The target is a YdhG-like domain-containing protein from Bacteroidota, and the sequence here may cover just one domain. Its site is a largely helical surface rich in charged residues, with contributions from a strand and a proline-containing loop.

Target sequence: MATLQKKPANTDDYMAVLPAGQRIALERLRKQILAAAPDADDHFGYGLPGFKYNGHPMLYIGAAKNHCALYGSVPVGFKERLKDFTVSKGTIQFTPENPLPAVLVKDIVKAKCAEIELRWPVRMGKVERGVRKLKKAGSRAKRD

The starting binder is an antibody Fv: VH: QITLKESGPTLVKPTQTLTLTCTFSGFGFTRSYIGVSWIRQPPGKALEWLASIWLKNGKYYNPSLKSRLTVTKDTSKNQVVLTMTNMDPVDTATYYCARDEVSAFDYWGQGTLVTVSS VL: DIQMTQSPSSLSTSVGDRVTITCRASQDINDALAWYQQKPGKAPKLLIYDATTLQSGVASRFSGSGSGTDFTFTISSLQPEDVATYFCQQSLTATRTFGQGTKLEIK

Numbering runs sequentially along each chain, not by an antibody scheme. None of these binders was made or tested; structures and binding effects alike are predictions. Each candidate is built on, and compared with, the parent sequence, meaning the best design so far.

What does light-chain A32W+L92F do to predicted binding, given that Ala32 grazes target Arg28 and Leu92 rests on target Pro99? It impairs binding severely. No reliable bound arrangement emerges. The aromatic rings may crowd the interface, though neither mutation is examined alone.

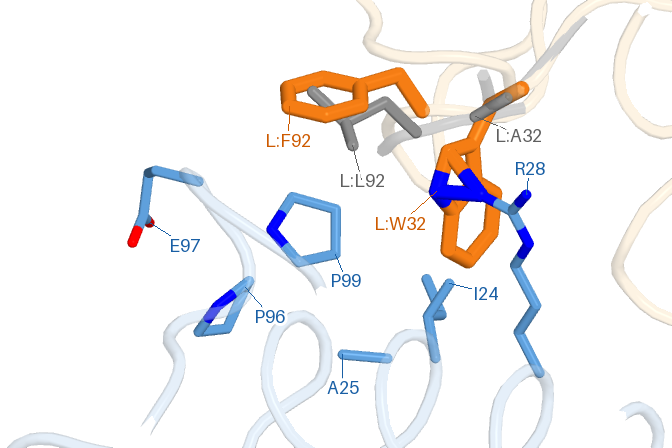
Light-chain A32W+L92F near target Ile24, Arg28 and Pro99, with old side chains gray, new ones orange and target residues blue. These views use one predicted model apiece and draw its polar contacts as dashes; the discussion ignores those that don't recur across predictions.

Heavy-chain Thr30 brushes target Asp12, while heavy-chain Ser32 hydrogen-bonds to target Asp12, Glu27 and Arg30. Does the T30N+S32Y candidate lose predicted affinity? Yes, a great deal. Its placement on the target is uncertain. A tyrosine may be too large for the polar network around the serine.

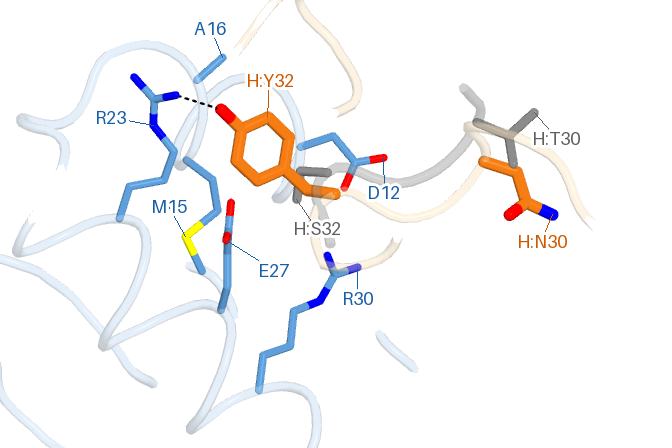
Heavy-chain T30N+S32Y near target Asp12, Glu27 and Arg30.

Heavy-chain Lys56 forms a salt bridge with target Asp13 and touches Ala16, and light-chain Asn30 lies against target Pro99, hydrogen-bonding to its backbone. True or false: heavy-chain K56N + light-chain N30I would favor binding? False; it is predicted to disfavor binding strongly. The new contacts cannot be assigned, but asparagine lacks lysine's charge, and an isoleucine side chain cannot hydrogen-bond.

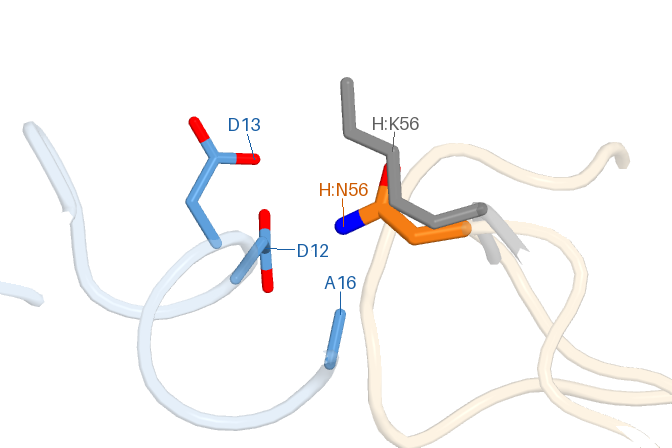
Heavy-chain K56N, overlaid on the parent's pose, near target Asp13 and Ala16.

Light-chain Asp50 pairs with target Arg28 and hydrogen-bonds to Gln32, and light-chain Ala94 sits against target Ile24. Should I expect D50E+A94R to boost binding? No, expect a steep decline. The modelled complex is unreliable. Glutamate keeps the charge but may overreach, and arginine may fit poorly beside a hydrophobic isoleucine.

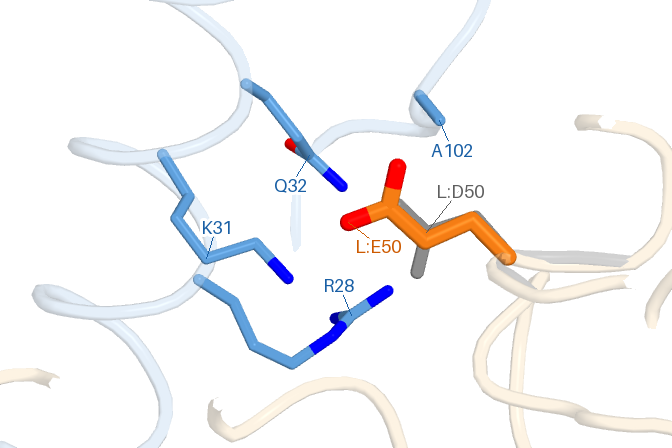
Light-chain D50E, overlaid on the parent's pose, near target Arg28 and Gln32.

Heavy-chain T30A+S32E replaces the threonine skimming target Asp12 and the serine bonded to target Asp12, Glu27 and Arg30. Can it out-bind the parent sequence? No, it is predicted to fall far short, with no dependable placement. A longer, negative side chain at position 32 would plausibly be repelled by the target's acids.

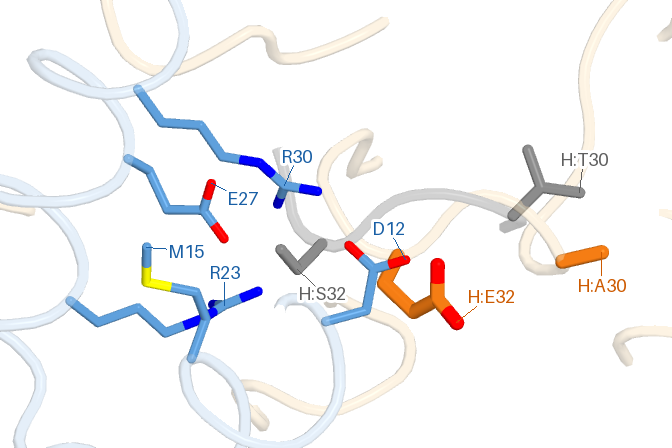
Heavy-chain T30A+S32E, overlaid on the parent's pose, near target Asp12, Glu27 and Arg30.

Heavy-chain Tyr33 lies across target Glu27, Arg30 and Lys31, and heavy-chain Ser103 hydrogen-bonds to that lysine. Does Y33M+S103R make the antibody bind better? No, predicted binding is much worse, and the bound geometry is unclear. Losing the flat ring could hurt, as could putting a positive charge beside the lysine.

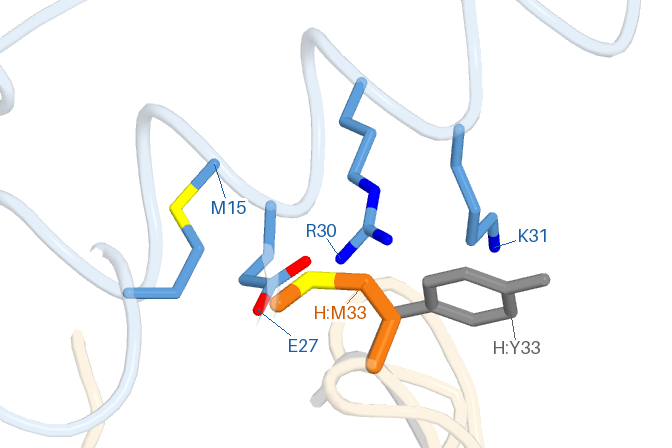
Heavy-chain Y33M, overlaid on the parent's pose, near target Glu27, Arg30 and Lys31.

Light-chain Asn30 touches target Pro99 and hydrogen-bonds to its backbone. What does N30W do to modelled binding? It greatly impairs it, leaving no trustworthy complex. This mutation stands alone, so the loss belongs to it; the bulky indole probably does not fit against the target loop as the small amide does.

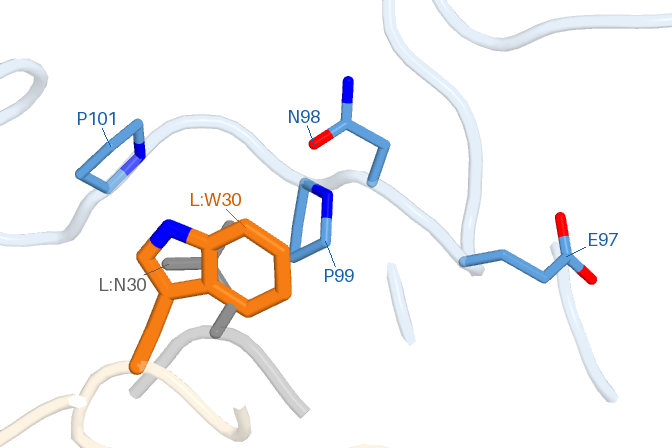
Light-chain N30W near target Glu97, Asn98 and Pro99.

Heavy-chain Arg31 forms salt bridges with target Asp12 and Asp42 but lies near the like-charged target Arg30. Heavy-chain Trp54 leans on target Arg23. Does the R31K+W54Y candidate lose predicted affinity? No, it gains affinity and becomes the parent sequence.

Heavy-chain Lys31 keeps only the Asp42 bridge and remains near target Arg30. Heavy-chain Tyr54 just grazes target Arg23 and Ile24, while the backbone of heavy-chain Tyr33 gains a hydrogen bond to target Glu27. Smaller side chains may let the loops settle better, although the contacts do not clearly explain the gain.

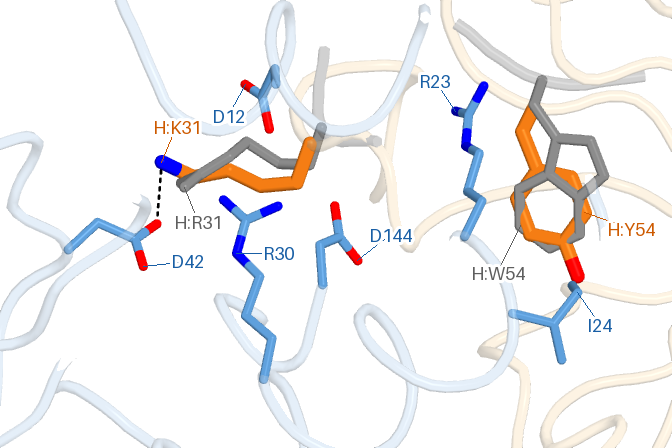
Heavy-chain R31K+W54Y near target Asp12, Arg23, Arg30 and Asp42.

Heavy-chain Gly58 scarcely reaches target Arg23, and light-chain Asp50 now hydrogen-bonds to target Gln32 and touches Ala102. True or false: heavy-chain G58D + light-chain D50T would favor binding? False; predicted binding drops sharply.

Heavy-chain Asp58 gains a salt bridge to target Arg23 and contact with Ala16, but light-chain Thr50 loses the Gln32 bond. Heavy-chain Leu55 also loses a backbone hydrogen bond to target Arg23, and the third heavy-chain loop loses packing on target Arg28 and Lys31. These losses may outweigh the new charge pair.

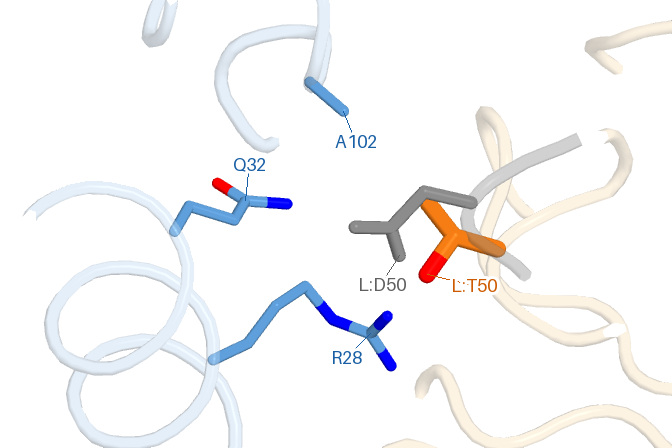
Light-chain D50T near target Arg28, Gln32 and Ala102.

Heavy-chain Ser32 now bonds to target Arg23 through its backbone, in addition to Asp12, Glu27 and Arg30, while heavy-chain Gly58 only skims that Arg23. Should I expect S32N+G58D to boost binding? No, expect a large decline, with no reliable placement. Even asparagine may be too big for the serine's niche, though its effect is not isolated.

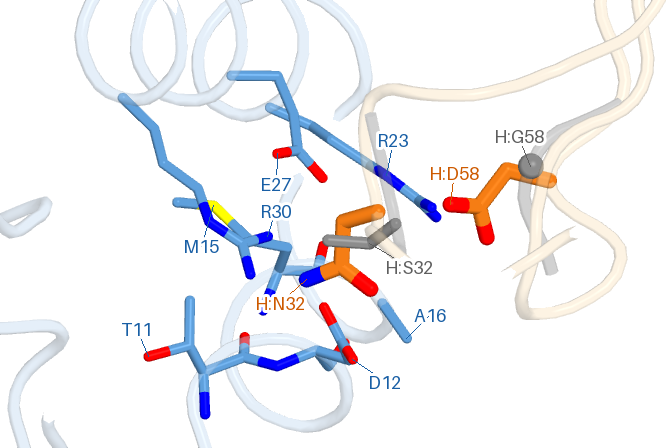
Heavy-chain S32N+G58D, overlaid on the parent's pose, near target Asp12, Arg23 and Glu27.

Heavy-chain Tyr33 covers target Glu27, Arg30 and Lys31, with a backbone bond to Glu27, whereas heavy-chain Arg99 makes no lasting target contact. Can Y33H+R99N out-bind the parent sequence? No, it is predicted to fall short.

Heavy-chain His33 keeps the packing but loses the backbone bond, and Asn99 stays out of contact. Backbone bonds from heavy-chain Ser32 to target Arg23 and from heavy-chain Glu101 to target Lys31 also disappear, suggesting that one or both mutations shift the loops.

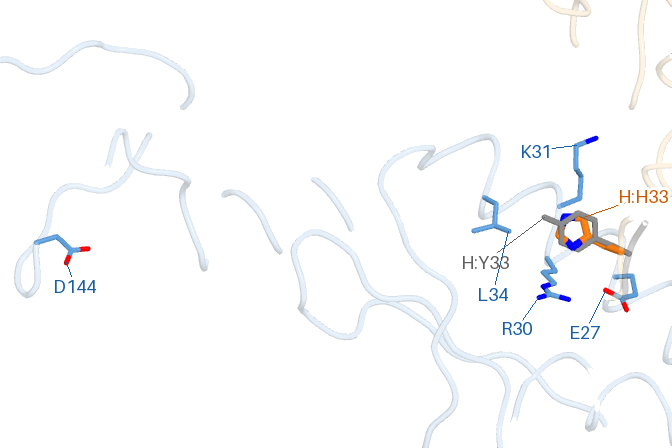
Heavy-chain Y33H near target Glu27, Arg30 and Lys31.

Light-chain Asp31 rests on target Pro101 and Ala102, bonding to the latter's backbone, and light-chain Asp50 contacts target Gln32 and Ala102. Does D31V+D50Y make the antibody bind better? No, computed binding is far worse, and the complex is poorly defined. Removing both acids probably sacrifices hydrogen bonds and attraction to the nearby target Arg28.

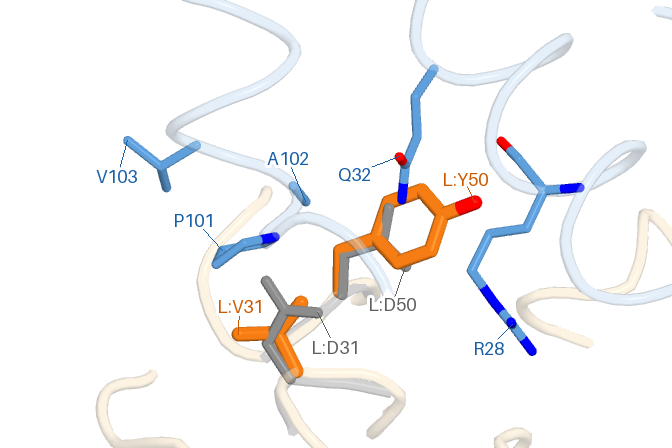
Light-chain D31V+D50Y, overlaid on the parent's pose, near target Arg28, Gln32 and Ala102.

Heavy-chain Glu101 holds target Lys31 through a salt bridge, packing and a backbone bond, and the backbone of light-chain Ser91 bonds to target Arg28. What does heavy-chain E101D + light-chain S91A do to predicted binding? It greatly enhances it, and both mutations join the parent sequence.

Heavy-chain Asp101 keeps the salt bridge and packing, while light-chain Ala91 has no persistent target contact. Light-chain Asn30 switches its hydrogen bond from the backbone of target Pro99 to that of Glu97. A shorter acid may hold the lysine with less flexibility, but the contacts do not explain so large a gain, and neither mutation can take sole credit.

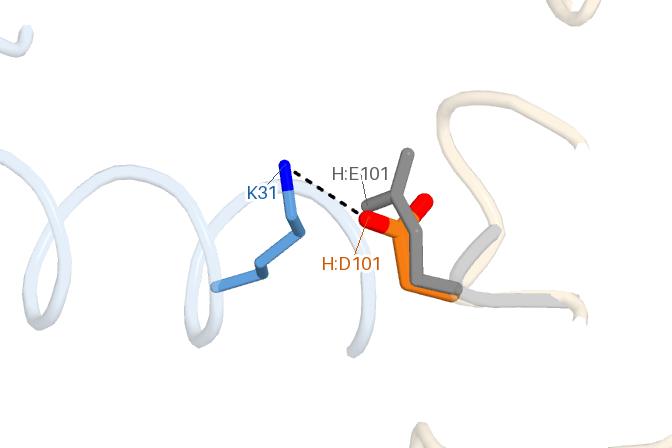
Heavy-chain E101D beside target Lys31.

Heavy-chain Tyr54 and Gly58 each make only glancing contact with target Arg23. Does the Y54F+G58H candidate lose predicted affinity? Yes, by a wide margin.

Heavy-chain His58 packs against and hydrogen-bonds to target Ala16 and Arg23, but heavy-chain Phe54 makes no steady contact. Heavy-chain Ser32 and Leu55 lose their backbone bonds to target Arg23, and light-chain Asn30 loses its bond to target Glu97. The added ring or the missing hydroxyl may disturb how the arginine sits.

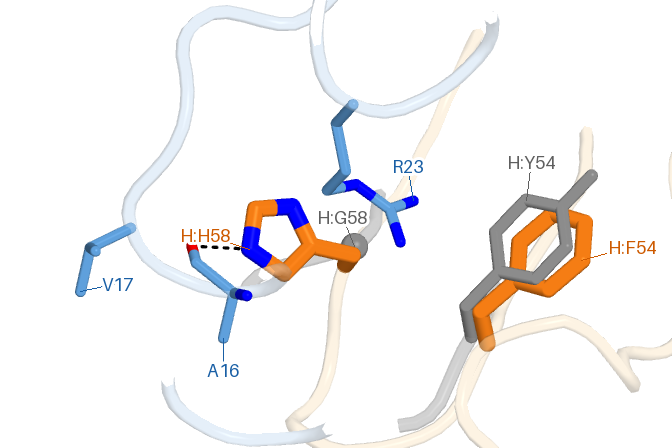
Heavy-chain Y54F+G58H near target Ala16, Val17 and Arg23.

Heavy-chain Gly58, having no side chain, hardly meets target Arg23. Can the G58V candidate out-bind the parent sequence? Yes, it is predicted to, and the mutation is kept.

Heavy-chain Val58 nestles against target Ala16 and Arg23, and that arginine gains packing from heavy-chain Tyr54 and a hydrogen bond from heavy-chain Tyr60. Some contacts go, including those of heavy-chain Leu55 with target Arg23 and light-chain Ala94 with target Ile24. Valine plausibly fills a gap beside the alanine and the arginine's hydrocarbon stem. Aspartate and histidine can reach the same residues, but they come with other mutations, so their own effects remain unknown.

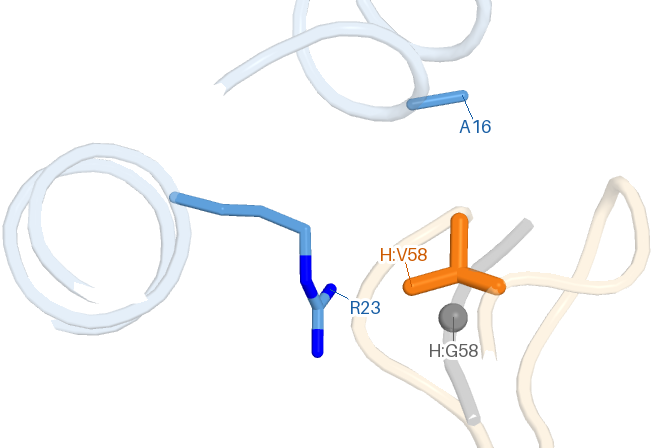
Heavy-chain G58V beside target Ala16 and Arg23.

The best design overall carries heavy-chain R31K+W54Y+G58V+E101D and light-chain S91A, and it is predicted to bind far better than the start, with a confidently modelled interface.

Its sequence: VH: QITLKESGPTLVKPTQTLTLTCTFSGFGFTKSYIGVSWIRQPPGKALEWLASIYLKNVKYYNPSLKSRLTVTKDTSKNQVVLTMTNMDPVDTATYYCARDDVSAFDYWGQGTLVTVSS VL: DIQMTQSPSSLSTSVGDRVTITCRASQDINDALAWYQQKPGKAPKLLIYDATTLQSGVASRFSGSGSGTDFTFTISSLQPEDVATYFCQQALTATRTFGQGTKLEIK

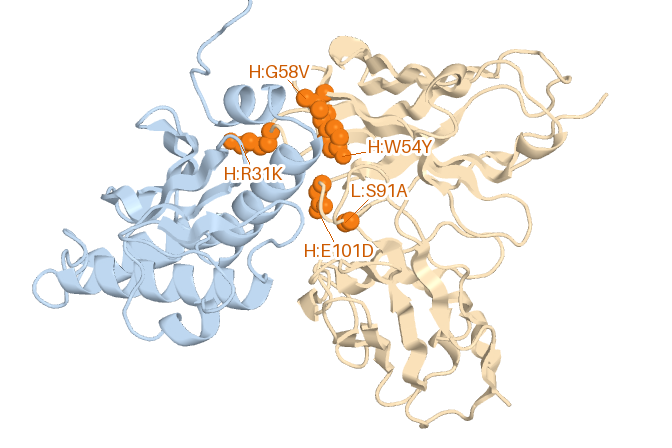
The whole final complex, with the target pale blue, the binder pale orange and side chains that differ from the start as orange spheres.

What does this target want from a binder? Along its helices, the predictions favor a small, polar heavy-chain Ser32 among target Asp12, Glu27 and Arg30, with the ring of heavy-chain Tyr33 alongside. Around target Arg23, they favor heavy-chain tyrosines at 54 and 60 and a compact, hydrophobic valine at 58. Opposite charges complete this side: heavy-chain Lys31, Lys56 and Asp101 meet target Asp42, Asp13 and Lys31, respectively. On the light chain, the favored design sets Asp31 and Asp50 against target Arg28, and Asn30 and Leu92 against target Pro99.

The predictions argue most directly against tryptophan at light-chain position 30. From paired mutations, they also discourage enlarging heavy-chain Ser32, replacing heavy-chain Tyr33 or the two light-chain aspartates, and adding a contact at the cost of the hydrogen bonds around it.